Q: What is being designed, and how does it sit at the start?

A: A nanobody against a bacterial methylated-DNA--[protein]-cysteine S-methyltransferase, a DNA repair protein. All structures and changes in binding here are computed predictions rather than laboratory measurements.

Q: Here is the target: MKKYPPFYQKAWKACMTIPPGQTRSYKWLAARAGNPKAARAAAIAMKNNPFAPLVPCHRVIRSDGSLGGYSGPGGIKRKMRLLRKESQRKKSNQ

And the starting nanobody: QVQLVESGGGLVQAGGSLRLSCAASGSVFSDAIMGWYRQAPGKQRELVAAILGETLTLYADSVKGRFTLSRDNAKNTVYLQMNSLKPEDTAVYYCNVDQDGDYWGQGTQVTVSS

The predicted pose of the binder on its target:
């Protein structure tokens, strides 16, 4: 029995495909979840993500390059720190 | 061992503009997060804007569209262009560098009169 709306499940599954060190927009996420006009709903799905960090919602940002929101521990600044950490890990992974 | 020198604060009428500068010196990392916080009397210090690298930015909702953060990595300097200032923007503005810990400037007063 499903606990969550199908759109949220699709958005979370799409979010899991974003590699560490990369970002995608909420618009991209909504399109991958099956409703390209639903970027605000995708943002709400990321805000309500019960599976962080397994579903890496910190990798989803606004189309203009700004971070948008982040409900995880440490707030929006934590999102920026996580993205920095993933960039460093990618560089040192040699 | 990062030292921060802030400038550009002052008194301005509502609707006016100011440009804050923060030059960072010492061992500043290329991936340091740089930005600005502010604290009004009786309120908690709040994040205004921050930048990671050249383009990944964050703005508080209350300043989005009015404030622009930019960074000159060659000089380790960030600038906060503040347009359409309102009395509620009145605060002490602190430069912040976040890398191997948080480093703070001494603060610069911005006062917006009605």
């Amino acid at each position: 029995m499903k606990k969550y709306p199908p759109f949220y499940q699709k958005a979370w599954k799409a979010c899991m495909t974003i590699p560490p060190g990369q970002t995608r927009s909420y618009k991209w996420l909504a399109a991958r979840a099956g409703n390209p006009k639903a970027a605000r709903a995708a943002a709400i799905a990321m805000k309500n993500n019960p599976f962080a960090p397994l579903v890496p919602c910190h990798r989803v940002i606004r189309s203009d390059g700004s971070l948008g929101g982040y409900s995880g521990p440490g707030g929006i600044k934590r999102k920026m720190r996580l993205l920095r950490k993933e960039s460093q890990r990618k560089k040192s992974n040699q | 061992q990062v030292q921060l020198v802030e400038s550009g604060g002052g008194l301005v009428q509502a609707g006016g503009s100011l440009r804050l500068s923060c030059a960072a010196s010492g061992s500043v990392f290329s991936d340091a997060i740089m930005g600005w916080y502010r604290q009004a009397p009786g309120k908690q210090r709040e994040l205004v804007a921050a930048i990671l690298g050249e383009t990944l930015t964050l703005y508080a909702d209350s300043v989005k569209g009015r404030f622009t953060l930019s960074r000159d990595n060659a000089k380790n300097t960030v600038y906060l262009q503040m347009n359409s200032l309102k009395p509620e923007d009145t605060a002490v503005y602190y430069c912040n560098v976040d890398q191997d810990g948080d480093y703070w400037g001494q603060g610069t007063q911005v006062t917006v009169s009605s």

Where do they meet?

A: The prediction settles on no reliable placement. Each mutant is compared with the reference, the best design so far. All swaps are in the nanobody, and numbering runs sequentially along each chain, without an antibody scheme.

Q: What does leucine 52 to phenylalanine do in CDR2?

A: Leu52 has no dependable contacts yet. The swap is predicted to diminish binding, and with the placement still uncertain, there is no structural explanation.

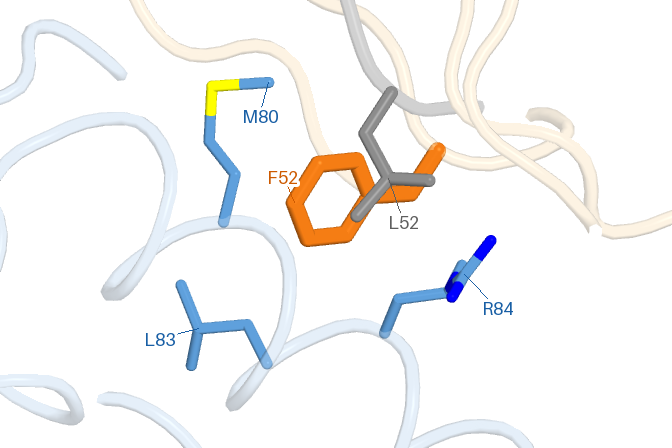
Leucine 52 to phenylalanine, with the old side chain gray, the new one orange, and target Met80, Leu83 and Arg84 blue. In every panel, a dashed line is a polar contact in that particular model; some don't hold up in repeat predictions, and the text doesn't count them.

Q: What about aspartate 31 to serine in CDR1, with threonine 57 to isoleucine and leucine 58 to methionine in CDR2?

A: None has a known partner. Predicted binding is essentially unchanged, the pose stays unresolved, and the starting design remains the reference.

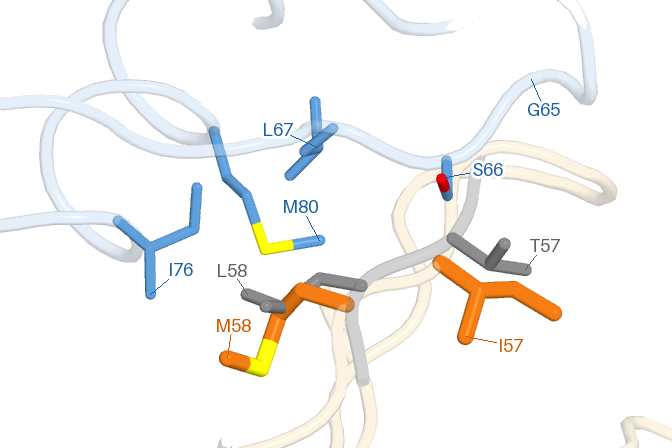
Leucine 58 to methionine and threonine 57 to isoleucine, with target Ser66, Leu67 and Ile76.

Q: And leucine 58 to tryptophan?

A: Leu58 likewise has no assignable contacts. This swap is predicted to boost binding and becomes the reference. A credible pose emerges, with Trp58 against the target's Leu67 and Ile76. The broad ring probably anchors the nanobody by covering this hydrophobic patch.

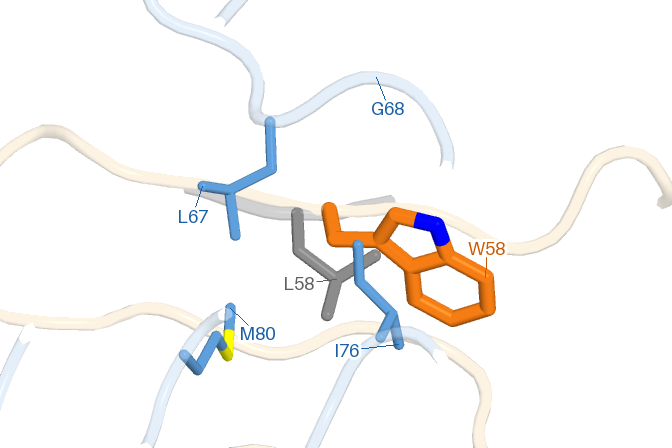
Leucine 58 to tryptophan, with target Leu67, Gly68, Ile76 and Met80.

Q: How does leucine 52 to phenylalanine fare on this background?

A: Leu52 now rests against the target's Met80 and Arg84. The mutant is predicted to diminish binding and is dropped. The pose becomes uncertain again, so perhaps the interface, as it stands, cannot accommodate the ring.

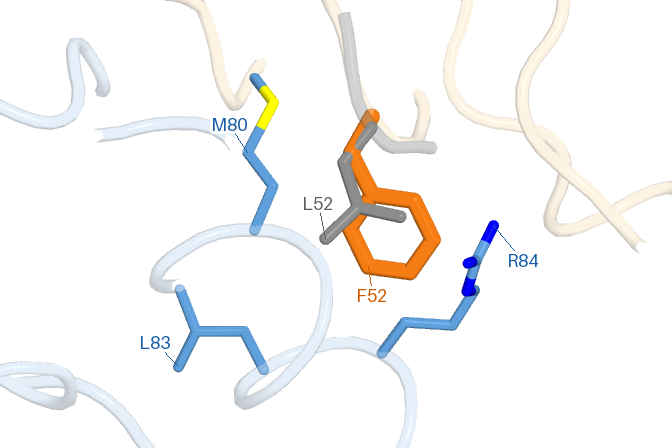
Leucine 52 to phenylalanine, with target Met80, Leu83 and Arg84.

Q: What of glutamine 99 to aspartate in CDR3?

A: Gln99 only grazes the target's Arg84. No real change in binding is predicted, so the reference stands. Asp99 also just brushes that arginine, apparently too peripheral for its charge to help.

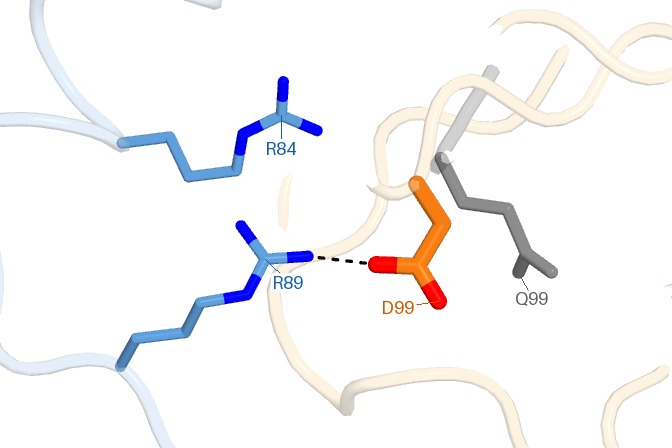
Glutamine 99 to aspartate, with target Arg84 and Arg89.

Q: Take isoleucine 33 to leucine, threonine 55 to arginine and asparagine 96 to phenylalanine.

A: In CDR1, Ile33 lies against the target's Lys77, Met80, Arg81 and Arg84. Thr55 skims target Gly65, and CDR3's Asn96 hydrogen-bonds to Lys77. Together the swaps are predicted to diminish binding sharply and are discarded. No reliable pose survives. Phenylalanine cannot make asparagine's hydrogen bond and leucine branches differently from isoleucine, but neither can be singled out.

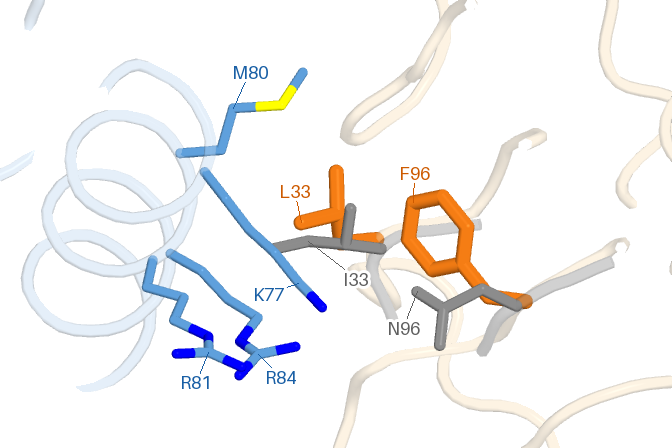
Isoleucine 33 to leucine and asparagine 96 to phenylalanine, with target Lys77, Met80, Arg81 and Arg84.

Q: And threonine 57 to isoleucine, tryptophan 58 to leucine and glycine 101 to arginine?

A: Thr57 makes a backbone-to-backbone hydrogen bond with target Leu67, Trp58 covers Leu67 and Ile76, and CDR3's Gly101 has no lasting contact. This mutant is predicted to diminish binding greatly, leaving the reference in place. The pose is lost. Removing tryptophan is the likeliest cause, since adding it alone establishes the pose.

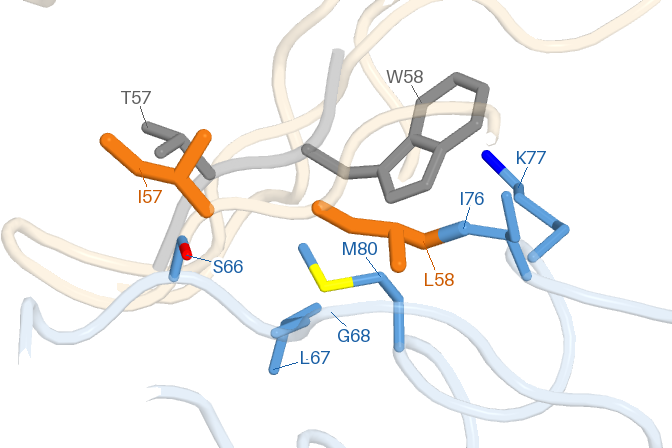
Tryptophan 58 to leucine and threonine 57 to isoleucine, with target Ser66, Leu67 and Ile76.

Q: What happens with alanine 50 to methionine in CDR2?

A: Ala50 touches only the target's Met80. Methionine is predicted to boost binding and joins the reference. It reaches target Ile76 and Lys77 as well as Met80, suggesting that its long, flexible side chain fills space alanine leaves empty. The nanobody's Leu56 also gains contact with Met80, while its Leu47 parts from Lys77.

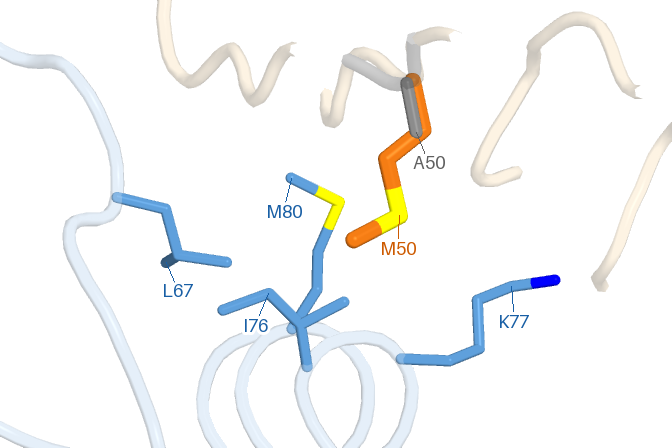
Alanine 50 to methionine, with target Ile76, Lys77 and Met80.

Q: How about isoleucine 33 to valine, leucine 56 to proline and asparagine 96 to serine?

A: Ile33 contacts the target's Met80, Arg81 and Arg84, Leu56 contacts Leu67 and Met80, and Asn96 bonds to Lys77. The combination is predicted to diminish binding severely and is set aside. Its placement is unreliable. All three side chains lose reach, and proline may distort CDR2, though their separate effects are unknown.

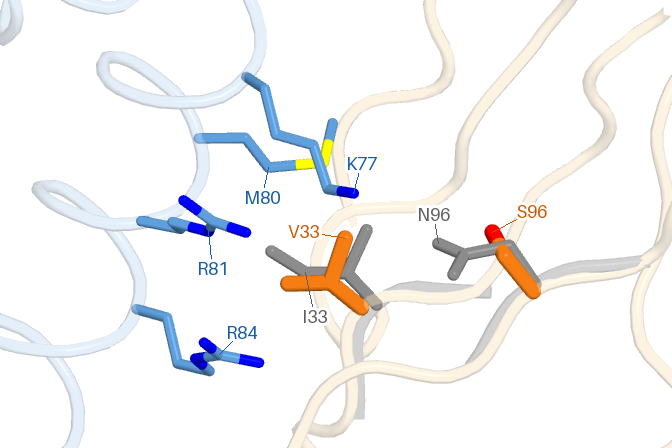
Isoleucine 33 to valine and asparagine 96 to serine, overlaid on the earlier design's pose, with target Lys77, Met80 and Arg81.

Q: And threonine 57 to histidine?

A: Thr57 holds target Leu67 through the backbone. Histidine is predicted to boost binding, giving a new reference. It keeps that bond, adds a backbone bond to target Gly65, and lies along Asp64, Gly65 and Ser66. The nanobody's Trp58 gains a hydrogen bond to the backbone of target Gly68, although its Leu56 leaves Met80. The ring seems to seat CDR2 more snugly along this target loop.

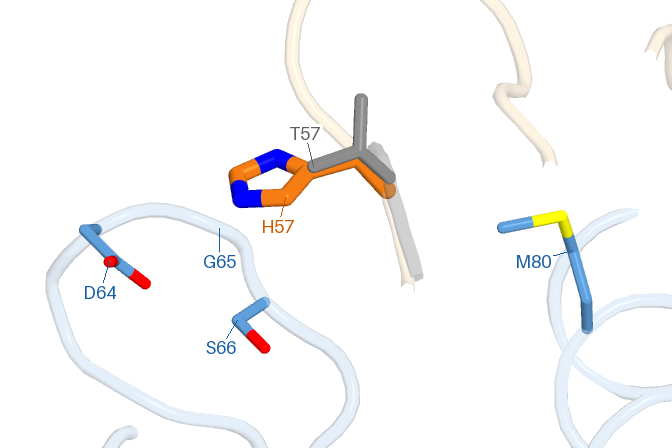
Threonine 57 to histidine, with target Asp64, Gly65 and Ser66.

Q: What about isoleucine 51 to phenylalanine, tryptophan 58 to phenylalanine and aspartate 102 to valine?

A: CDR2's Ile51 brushes target Met80, Trp58 engages Leu67, Ile76 and Gly68, and CDR3's Asp102 forms salt bridges with Lys77 and Arg81. These swaps are predicted to diminish binding heavily and are not kept. Phe51 still only brushes Met80, Phe58 retains just Ile76, and Val102 merely grazes Arg81. The nanobody's Leu56 also loses Leu67. Removing both tryptophan's hydrogen-bond donor and aspartate's charge plausibly weakens two regions at once.

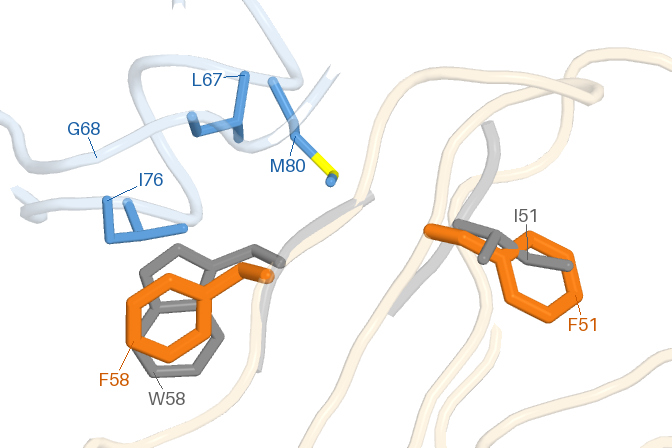
Tryptophan 58 to phenylalanine and isoleucine 51 to phenylalanine, with target Leu67, Gly68, Ile76 and Met80.

Q: And aspartate 102 to glutamate?

A: Asp102 pairs with the target's Lys77 and Arg81. Predicted binding holds steady, and aspartate stays. Glu102 makes the same salt bridges, so charge appears to matter more than length here.

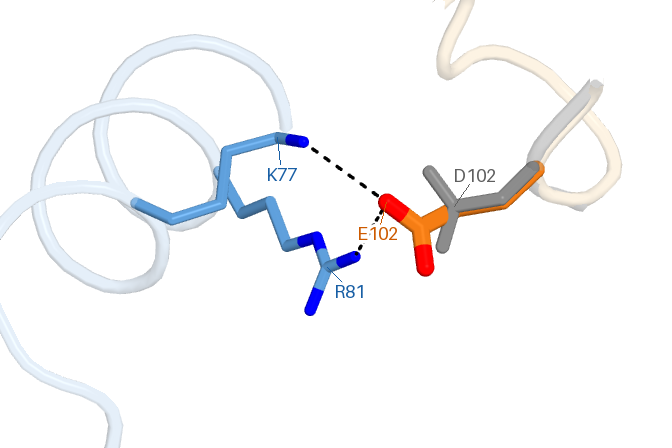
Aspartate 102 to glutamate, with target Lys77 and Arg81.

Q: What does histidine 57 to tyrosine do?

A: His57 lines the target's Asp64, Gly65 and Ser66, with backbone bonds to Gly65 and Leu67. Tyrosine is predicted to diminish binding, so histidine remains. Tyr57 keeps all those contacts and even adds a hydrogen bond to Asp64. The contacts do not explain the loss.

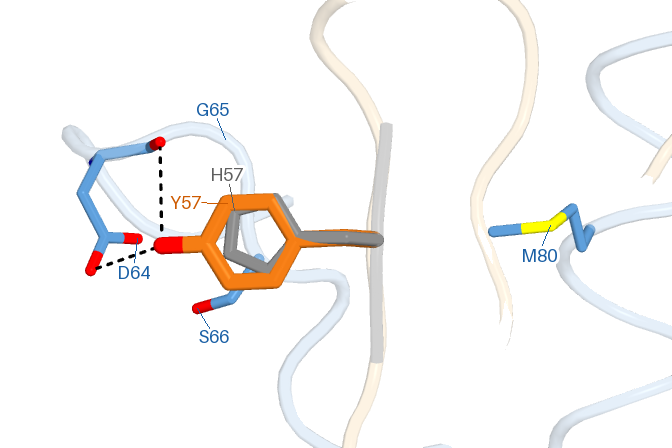
Histidine 57 to tyrosine, with target Asp64, Gly65 and Ser66.

Q: Consider valine 28 to isoleucine, leucine 52 to phenylalanine and aspartate 98 to glutamate.

A: CDR1's Val28 has no regular partner, and Leu52 touches target Met80 and Arg84. CDR3's Asp98 forms salt bridges with Lys77, Arg81 and Arg84, and its backbone also bonds to Arg84. Binding is predicted to stay about level, and the reference is retained.

Ile28 remains uninvolved, while Phe52 adds target Ser87. Glu98 keeps its bridges to Lys77 and Arg81 but releases Arg84, which pairs with the nanobody's Asp31 and Gln99 backbone instead. Nanobody Asp102 loses its Arg81 bridge. Gains and losses may cancel.

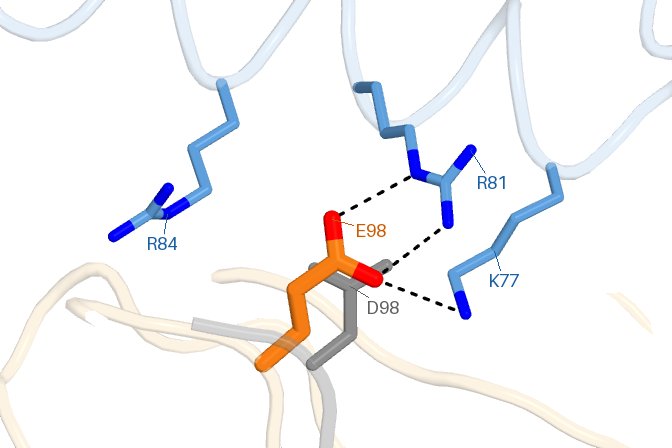
Aspartate 98 to glutamate, with target Lys77, Arg81 and Arg84.

Q: And leucine 52 to phenylalanine, threonine 55 to arginine and glycine 101 to lysine?

A: Leu52 meets target Met80 and Arg84, Thr55 skims Asp64 and Gly65, and Gly101 has no stable contact. The trio is predicted to boost binding, and all three enter the reference. Phe52 keeps leucine's partners, Arg55 hydrogen-bonds to the backbone of target Ser63, and Lys101 stays free. The nanobody's Leu56 regains Met80.

Arginine's reach may help, but no mutant isolates it. Phenylalanine is now tolerated, perhaps because Met50 and His57 steady the interface.

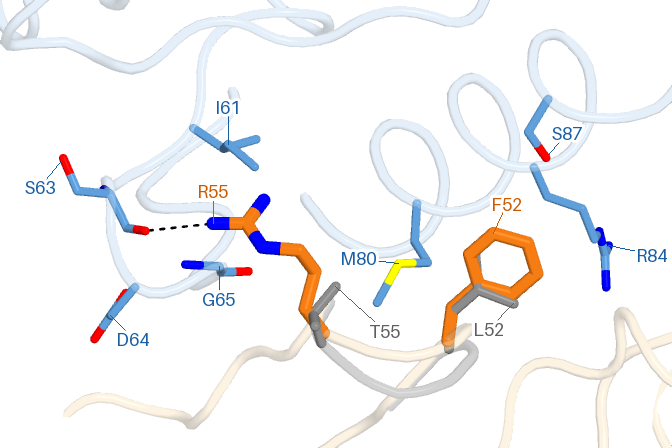
Leucine 52 to phenylalanine and threonine 55 to arginine, with target Ser63, Asp64, Met80 and Arg84.

Q: What about aspartate 98 to glutamine?

A: Asp98 bridges to the target's Lys77, Arg81 and Arg84. The neutral amide is predicted to diminish binding and is not adopted. Gln98 keeps only a hydrogen bond to Arg81, and the nanobody's Asn96 loses its bond to Lys77. Its Asp31 and Gln99 form new bonds with Arg84, but these apparently cannot replace a negative charge amid the basic cluster.

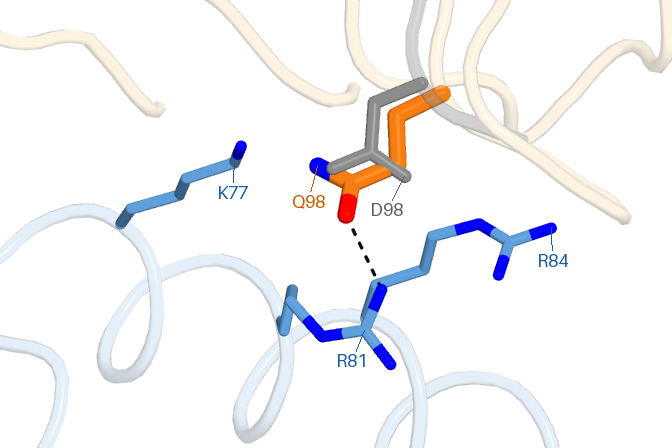
Aspartate 98 to glutamine, with target Lys77, Arg81 and Arg84.

Q: How do aspartate 31 to leucine, leucine 56 to isoleucine and aspartate 102 to proline fare?

A: Asp31 hydrogen-bonds to target Gln88 and, through its backbone, Arg84. Leu56 touches Leu67, Met80 and Leu83, and Asp102 pairs with Lys77 and Arg81. This set is predicted to diminish binding, so the reference holds. Leu31 rests against Ser87 and Gln88 without those bonds, Ile56 misses Met80, and Pro102 disengages. The nanobody's Trp58 also loses its Gly68 bond. The missing polar links probably contribute, though no single swap can be blamed.

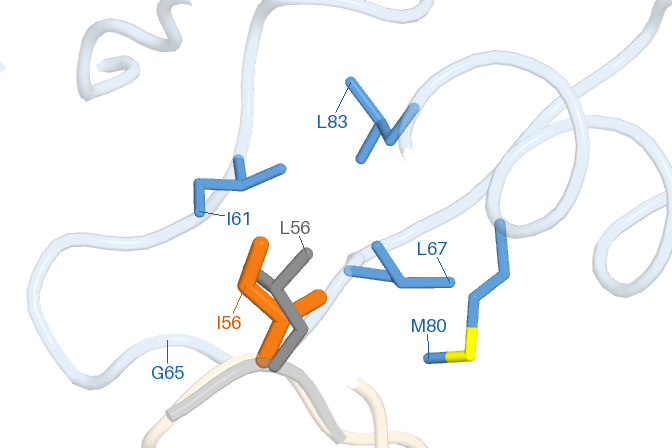
Leucine 56 to isoleucine, with target Leu67, Met80 and Leu83.

Q: And phenylalanine 29 to serine, phenylalanine 52 to leucine and histidine 57 to threonine?

A: CDR1's Phe29 has no consistent target contact, Phe52 sits against target Met80 and Arg84, and His57 follows the loop from Asp64 to Leu67. The mutant is predicted to diminish binding substantially and is discarded. Ser29 stays clear and Leu52 keeps the same partners, but Thr57 retains only the Leu67 backbone bond. The nanobody's Trp58 and Asp31 lose bonds to Gly68 and Arg84, respectively. Losing histidine likely matters, given its predicted benefit alone, and Phe29 may also support CDR1's shape.

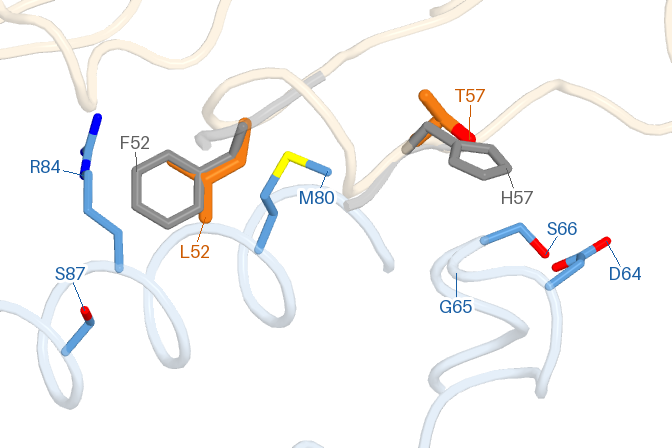
Histidine 57 to threonine and phenylalanine 52 to leucine, with target Asp64, Gly65, Ser66, Met80 and Arg84.

Q: What does serine 27 to isoleucine do in CDR1?

A: Ser27 makes no sustained contact with the target. The swap leaves predicted binding much as it is and is not carried forward. Ile27 finds no partner either, probably because it lies outside the interface.

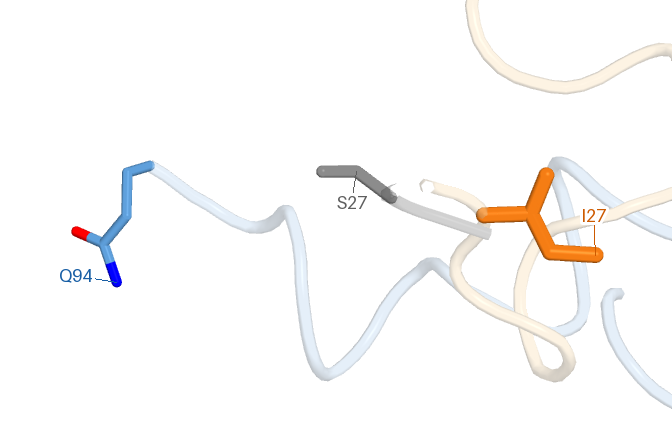
Serine 27 to isoleucine, with target Gln94.

Q: Which design comes out best overall?

A: The one with Met50, Phe52, Arg55, His57, Trp58 and Lys101. It is predicted to boost binding greatly over the start, and its interface is modelled with confidence.

Its sequence is: QVQLVESGGGLVQAGGSLRLSCAASGSVFSDAIMGWYRQAPGKQRELVAMIFGERLHWYADSVKGRFTLSRDNAKNTVYLQMNSLKPEDTAVYYCNVDQDKDYWGQGTQVTVSS

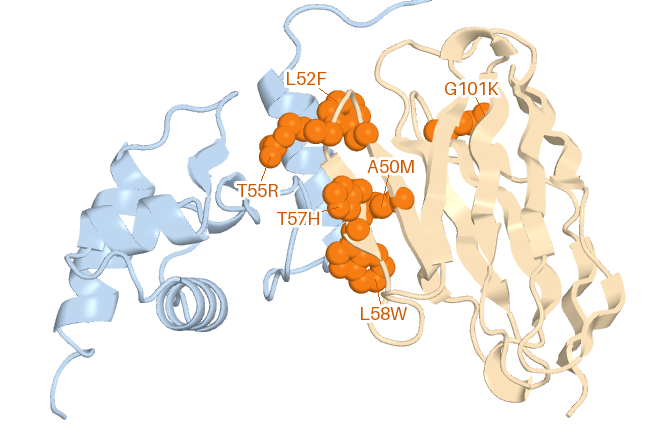
The final complex, with the target pale blue, the nanobody pale orange, and side chains that differ from the start as orange spheres.

Q: So what does this target want from a binder?

A: The predictions favor hydrophobic cover for the target's Leu67, Ile76, Met80 and Leu83, supplied by the nanobody's Trp58, Met50 and Leu56, with Ile33 and Phe52 against Met80 and Arg84. Along the target loop from Ser63 to Gly68, they favor backbone pairing, with histidine at nanobody position 57 and further hydrogen bonds from Trp58 and Arg55.

The target's basic Lys77, Arg81 and Arg84 call for acidic side chains at nanobody positions 98 and 102, with glutamate serving as well as aspartate at 102. The nanobody's Asn96 and framework Tyr37 add hydrogen bonds to Lys77, and its Asp31 bonds to Arg84 and Gln88.

The predictions argue against shrinking Trp58, replacing His57 with tyrosine or threonine, neutralizing those acids, or changing Ile33 and Asn96 together, although several of these warnings rest on combined swaps. Phenylalanine at 52 depends on its surroundings, and the swaps at peripheral positions 27 and 99 offer no predicted gain.